The target is a TIGR02444 family protein from Aliidiomarina, and the binder is a nanobody, a single antibody domain that reaches out with three loops, CDR1 to CDR3. The chemical problem is a mixed surface. The target's site is built almost wholly from helices, and its tryptophan, tyrosine and leucine side chains lie among glutamines, acids and arginines. A binder has to cover the greasy parts without burying a charge that has no partner, and it has to satisfy the polar groups around them. Every structure and every binding outcome described here is a computer prediction; nothing has been measured.

Target sequence: MAGTKRDSTSAAKRGLSYQTLWQAALQIYQEPGMQARLIAAQDNAGDNVNLALLQIYLQRQGNALSEAQFSQLAASLQPFSAQHTGQLRKLRRELLASEALDEKSRQQLKEHLLAAELTLEAVEQRLLVDLYNQL

Starting nanobody: QVQLVESGGGLVQAGGSLRLSCVVSGSAFLDGQMGWYRQAPGKQRELVAAIDEEGGGFYVDSVKGRFTISKDNAKKTVYLQMNSLKPEDTADYFCNLIFGPGSGYNVWGQGTQVTVSS

Residues are numbered sequentially along each chain, not by an antibody scheme. At the start, the binder's Phe58 and Ala50 in CDR2 rest against the target's Trp22, while Phe99 in CDR3 covers Leu114, Ala115 and Leu118. The rest of CDR3 supplies many of the hydrogen bonds.

The first step makes two swaps in CDR3, Ser103Arg and Asn106Arg. Ser103 hydrogen-bonds through its backbone to the target's Arg92, and Asn106 bonds to Gln30 and Gln35 while resting on Gln35. For the double variant, predicted affinity decreases greatly relative to the working design, which stays as it was. The model no longer places the binder with confidence, so there are no new contacts to read. A likely factor is charge, since Arg103 would arrive beside the target's own Arg92, but the pair cannot be separated.

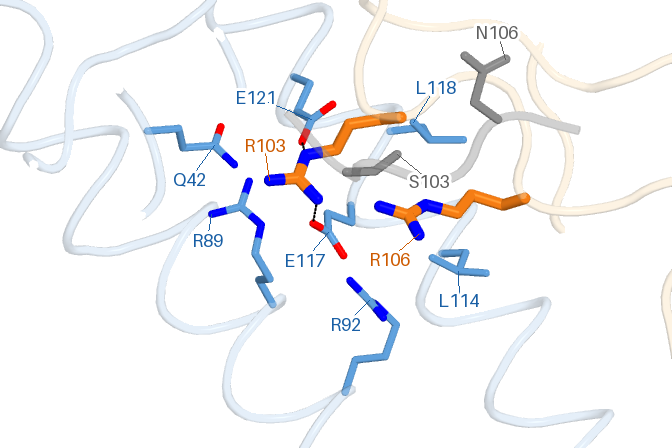
Ser103Arg and Asn106Arg near the target's Arg89, Arg92 and Glu121, with the old side chains in gray, the new ones in orange and the target in blue. Throughout, dashed lines are the polar contacts of just the one model drawn; some don't hold up in repeat predictions, and the text doesn't count them.

The second step pairs Asn96Gly with Gly102Pro, also in CDR3. Asn96 hydrogen-bonds to the target's Gln30, and the backbone of Gly102 bonds to Gln42, Arg89 and Glu121. Predicted binding goes down, and by a wide margin; neither swap is kept. Again the modelled placement is unreliable. Proline is bulkier and stiffer than glycine, which may not suit so closely held a spot, though the loss of Asn96 could also contribute.

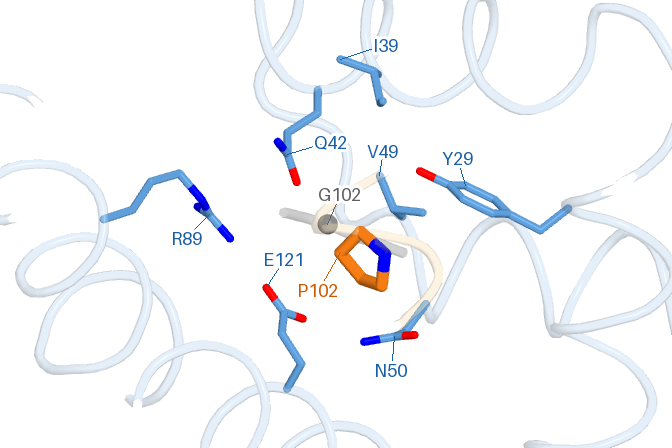
Gly102Pro beside the target's Gln42, Arg89 and Glu121.

The third step combines Gly56Ile in CDR2 with Phe99Tyr in CDR3. Gly56 has no lasting contact with the target, while Phe99 covers Leu114, Ala115 and Leu118. This variant is predicted to bind the target more tightly than the working design, and both swaps are carried forward. Ile56 still finds no steady partner, and Tyr99 keeps only Leu114. Elsewhere Pro101 and the backbone of Ser103 both reach Glu121, while Asn96 and Asn106 lose their bonds to Gln30. These mixed changes do not explain the gain, nor show which swap earns it.

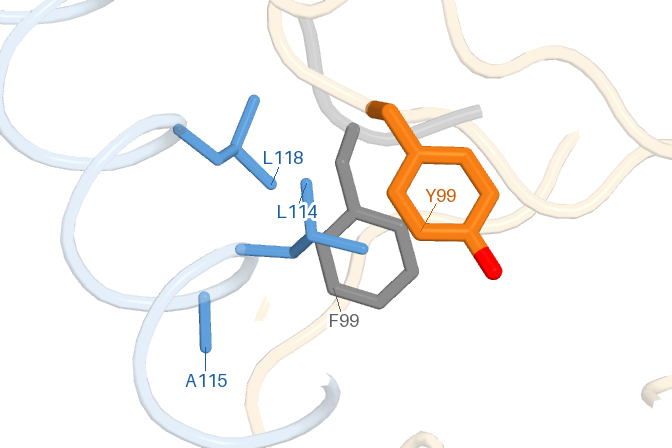
Phe99Tyr facing the target's Leu114, Ala115 and Leu118.

The fourth step is a single swap, Gly102Val, at the glycine whose backbone bonds to the target's Gln42, Arg89 and Glu121. For the binder carrying it, association with the target is predicted to be strongly disfavored relative to the working design, which keeps Gly102. No trustworthy placement comes out of the model. Valine, like proline, is larger than glycine, and a lack of room for any side chain here would fit both results.

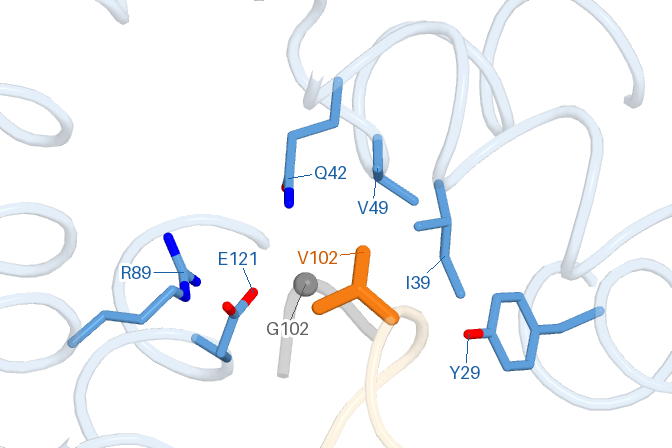
Gly102Val beside the target's Gln42, Arg89 and Glu121.

The fifth step joins Ser27Leu in CDR1 to Phe58Trp in CDR2. Ser27 only grazes the target's Glu111, and Phe58 lies against Trp22 and Gln23. I'd call the pair a clear loser for predicted binding, and it is set aside. Leu27 does gain contact with Glu111, including a backbone hydrogen bond, but Trp58 keeps Gln23 and gives up Trp22. The larger ring system may fit poorly there, though Leu27 could share the blame.

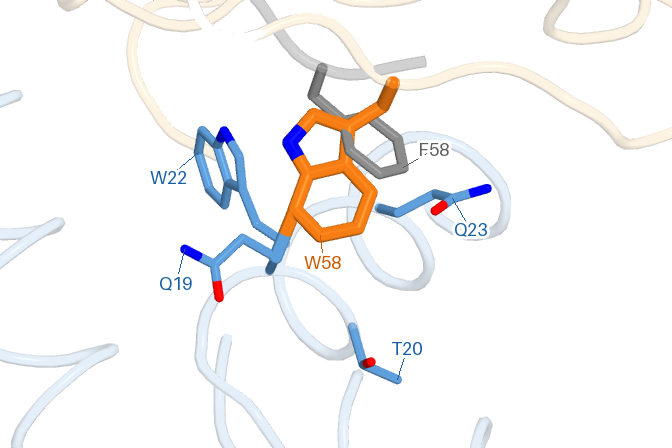
Phe58Trp over the target's Trp22 and Gln23.

The sixth step returns to CDR1 with Ser27Lys, where serine makes only that slight contact with the target's Glu111. Given this swap, the model expects diminished binding, and Ser27 stays. On paper a lysine should attract a glutamate, yet Lys27 still only skims Glu111, with no salt bridge. Leu47 meanwhile loses its contacts with Leu26 and Gln27. Other contacts appear in CDR3, so the picture does not fully account for the drop.

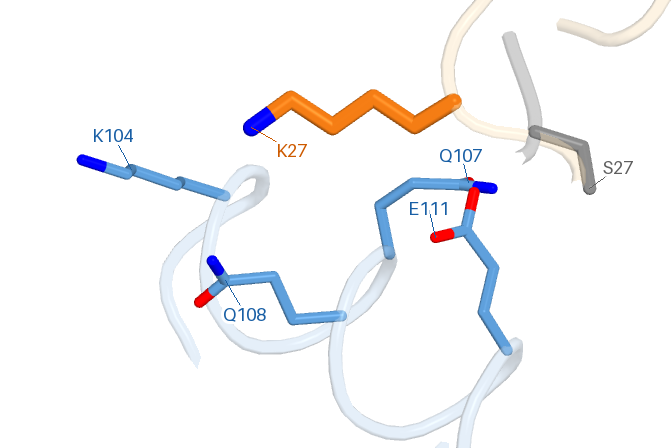
Ser27Lys near the target's Glu111 and Gln107.

The seventh step is Phe58Leu in CDR2, replacing the ring that rests on the target's Trp22 and Gln23. Predicted affinity increases relative to the working design, and Leu58 is carried forward. Leucine touches the same two residues. Asn106 regains its hydrogen bond to Gln30, although Ser103 loses its backbone bonds to Arg92 and Glu121. Perhaps a smaller nonpolar side chain covers this patch with less crowding.

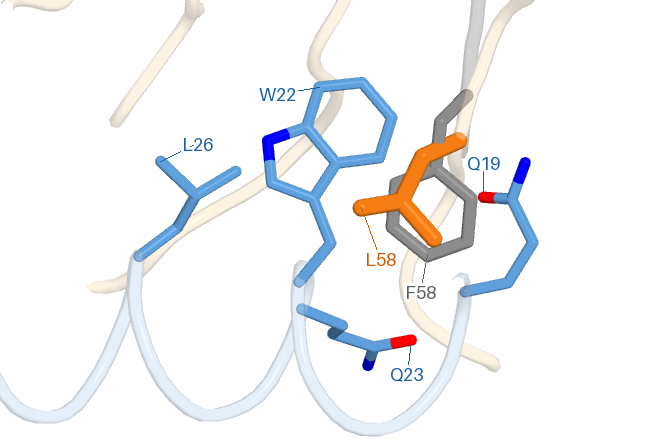
Phe58Leu against the target's Trp22 and Gln23.

The eighth step is Ala50Ile, also in CDR2, where the small alanine sits against the target's Trp22. Predicted binding goes down, and Ala50 is retained. Ile50 leans on Leu26 instead of Trp22, Asp52 also leaves Trp22, and Leu47 leaves Leu26. The added bulk probably pushes neighboring contacts aside.

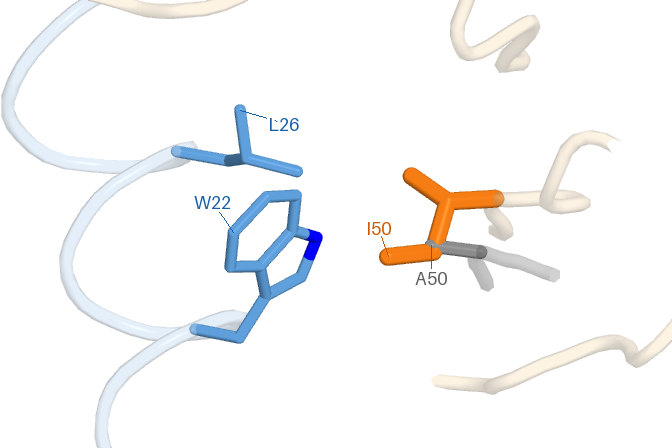
Ala50Ile between the target's Trp22 and Leu26.

The ninth step is Leu58Asn, at the leucine now resting on the target's Trp22 and Gln23. This variant is predicted to bind the target far less tightly than the working design, so Leu58 remains. Asn58 merely brushes Gln23, the whole binder shifts, and Gln33 loses both its hydrogen bond to Trp22 and its contact with Leu118. A polar amide is likely a poor match for the face of a tryptophan.

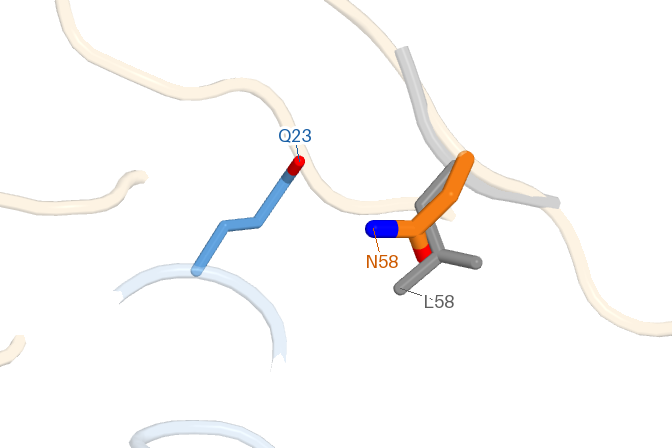
Leu58Asn near the target's Gln23, with the old binder laid onto the new pose.

The tenth step pairs Ala50Arg with Pro101Trp. Ala50 rests on the target's Trp22; Pro101, in CDR3, touches Tyr29, Val49, Leu53 and Glu121 and bonds to Tyr29 through its backbone. For this double variant, predicted association is heavily disfavored relative to the working design, which is unchanged. Yet the contacts look richer: Trp101 adds Trp22, Ala25 and Leu26 and hydrogen-bonds to Asn50, while Arg50 lies on Trp22 and Leu26. One plausible cost is a charged arginine set against nonpolar side chains, but the two swaps are not separated.

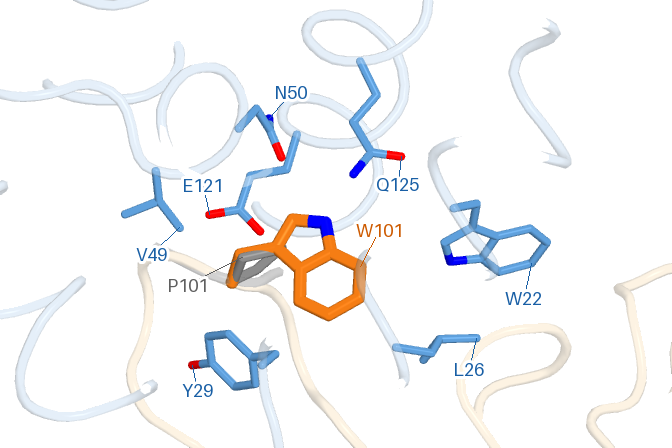
Pro101Trp among the target's Trp22, Leu26, Tyr29 and Asn50.

The eleventh step combines Leu58Tyr with Tyr105Glu. Leu58 covers the target's Trp22 and Gln23, and Tyr105, in CDR3, lies along Lys110 and Leu114. I'd call the pair a loser for predicted binding, and neither swap is kept. Tyr58 gains a hydrogen bond to Gln19, and Glu105 forms a salt bridge with Lys110, but Asn106 loses its bond to Gln30. The contacts alone do not explain why such apparent gains fail to pay.

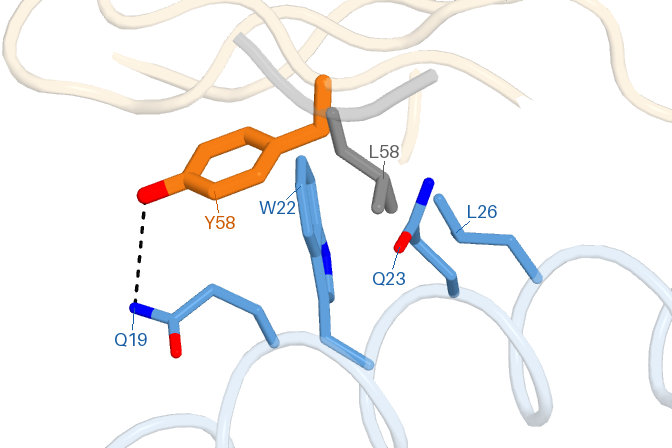
Leu58Tyr, from the pair with Tyr105Glu, by the target's Gln19, Trp22 and Gln23.

The twelfth step sets Leu58Tyr beside a different partner, Gly100Gln in CDR3. Leu58 has the same contacts as before, and Gly100 just skims the target's Tyr29, Leu118 and Glu121. Given both swaps, the model expects greatly diminished binding, and the working design stands. Tyr58 again bonds to Gln19, and Gln100 rests on Leu118 with a backbone bond to Tyr29. However, Gln33 loses Leu118 and Tyr37 loses its bond to the backbone of Leu26. Added bulk at Gly100 may disturb the fit, though Tyr58 is present too.

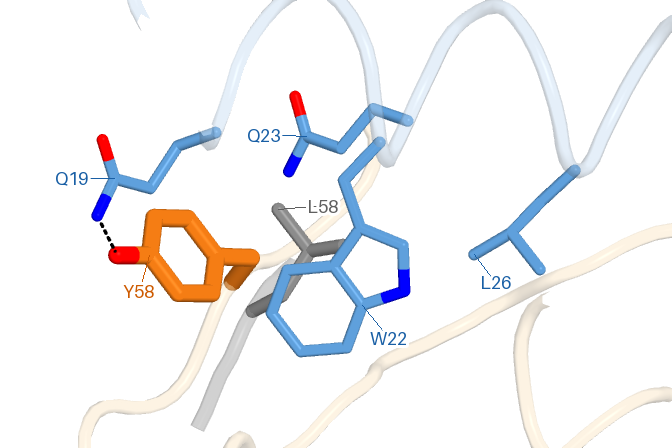
Leu58Tyr, from the pair with Gly100Gln, by the target's Gln19, Trp22 and Gln23.

The thirteenth step is Ile56Leu in CDR2, where isoleucine lightly touches the target's Gln19 and Trp22. Predicted affinity is matched to the working design, and Ile56 is kept. Leu56 grazes Trp22 alone. The two side chains are equally nonpolar and alike in size, which fits so small an effect at the edge of the interface.

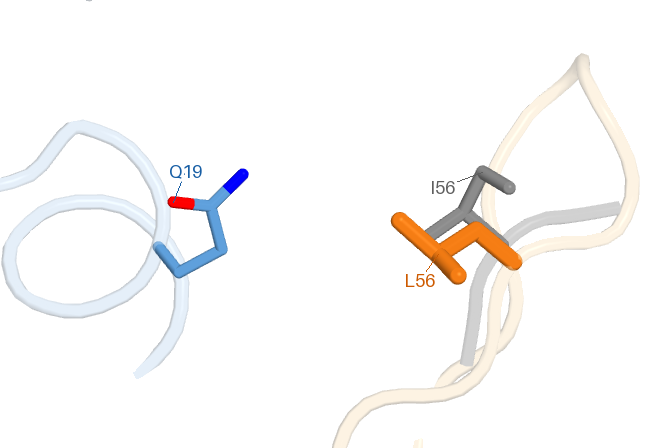
Ile56Leu near the target's Gln19.

The fourteenth step pairs Asp52Asn in CDR2 with Pro101Phe in CDR3. Asp52 rests on the target's Trp22, and Pro101 holds Tyr29, Val49, Leu53 and Glu121. Predicted binding goes up, and both swaps are carried forward. Asn52 stays on Trp22 without the negative charge. Phe101 reaches Trp22, Ala25, Leu26, Tyr29 and Leu53, with backbone bonds to Tyr29 and Glu121. The broad nonpolar ring seems well matched to this greasy patch, though Asn52 may contribute.

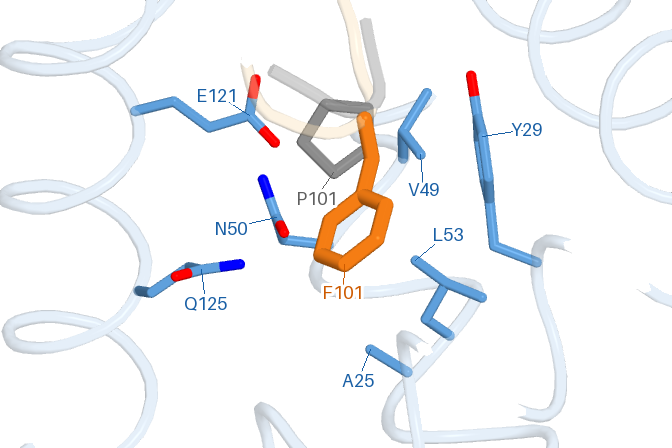
Pro101Phe among the target's Ala25, Tyr29, Leu53 and Glu121.

The fifteenth step is Phe101Ile, at the ring just described. This variant is predicted to bind the target less tightly than the working design, and Phe101 stays. Ile101 keeps Ala25, Tyr29 and Leu53 and both backbone bonds, but loses Trp22 and Leu26. A smaller side chain without a ring probably covers less of the patch.

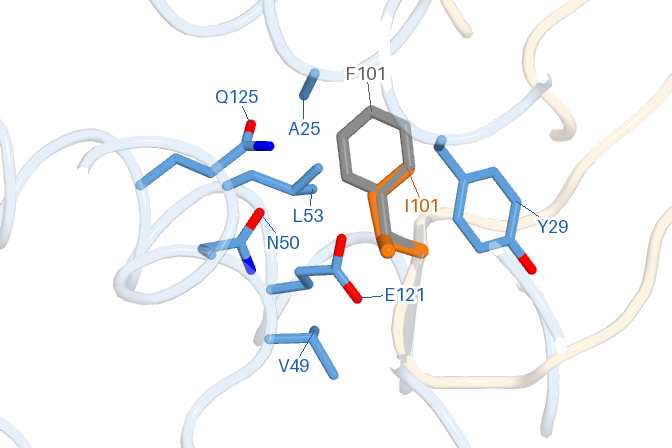
Phe101Ile among the target's Ala25, Tyr29, Val49 and Leu53.

The best design overall is therefore the one from the fourteenth step, carrying Asp52Asn, Gly56Ile, Phe58Leu, Phe99Tyr and Pro101Phe. It is predicted to bind far better than the starting nanobody.

Final nanobody: QVQLVESGGGLVQAGGSLRLSCVVSGSAFLDGQMGWYRQAPGKQRELVAAINEEGIGLYVDSVKGRFTISKDNAKKTVYLQMNSLKPEDTADYFCNLIYGFGSGYNVWGQGTQVTVSS

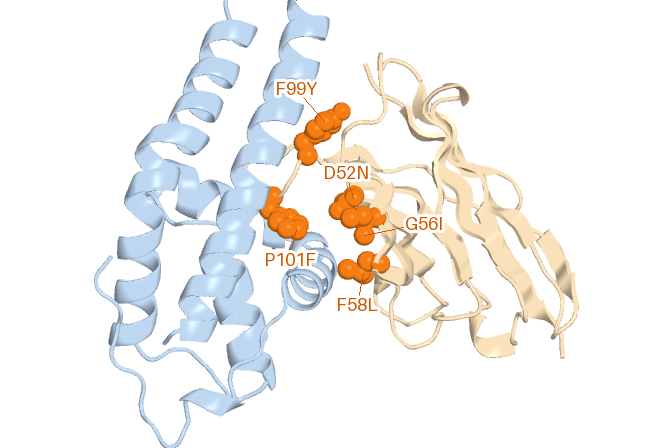
The whole final complex, with the target in pale blue, the binder in pale orange and the side chains that differ from the start as orange spheres.

What does this target want from a binder? The predictions favor nonpolar cover over the patch formed by Trp22, Leu26, Tyr29 and Leu53. At binder position 101, phenylalanine does better than isoleucine; its advantage over proline is less certain, because Asn52 arrives with it. Position 58 favors leucine: phenylalanine is weaker and asparagine much weaker, while tryptophan and tyrosine appear only in losing pairs. Position 50 favors a small alanine over isoleucine, and arginine there fails in company with Trp101.

Around this patch, the backbone matters as much as the side chains. Position 102 favors glycine, whose backbone bonds to Gln42, Arg89 and Glu121; valine alone is enough to undo the predicted binding. Position 99 accepts an aromatic residue against Leu114, with tyrosine's edge over phenylalanine unproven, and position 56 takes isoleucine or leucine equally well. At position 27, lysine gains nothing from nearby Glu111.

The things to avoid are bulk where the fit is close and polar groups over Trp22. Extra arginines near Arg92 also look risky, though that warning rests on one double swap. A longer list of contacts is no guarantee either, as the tenth step shows.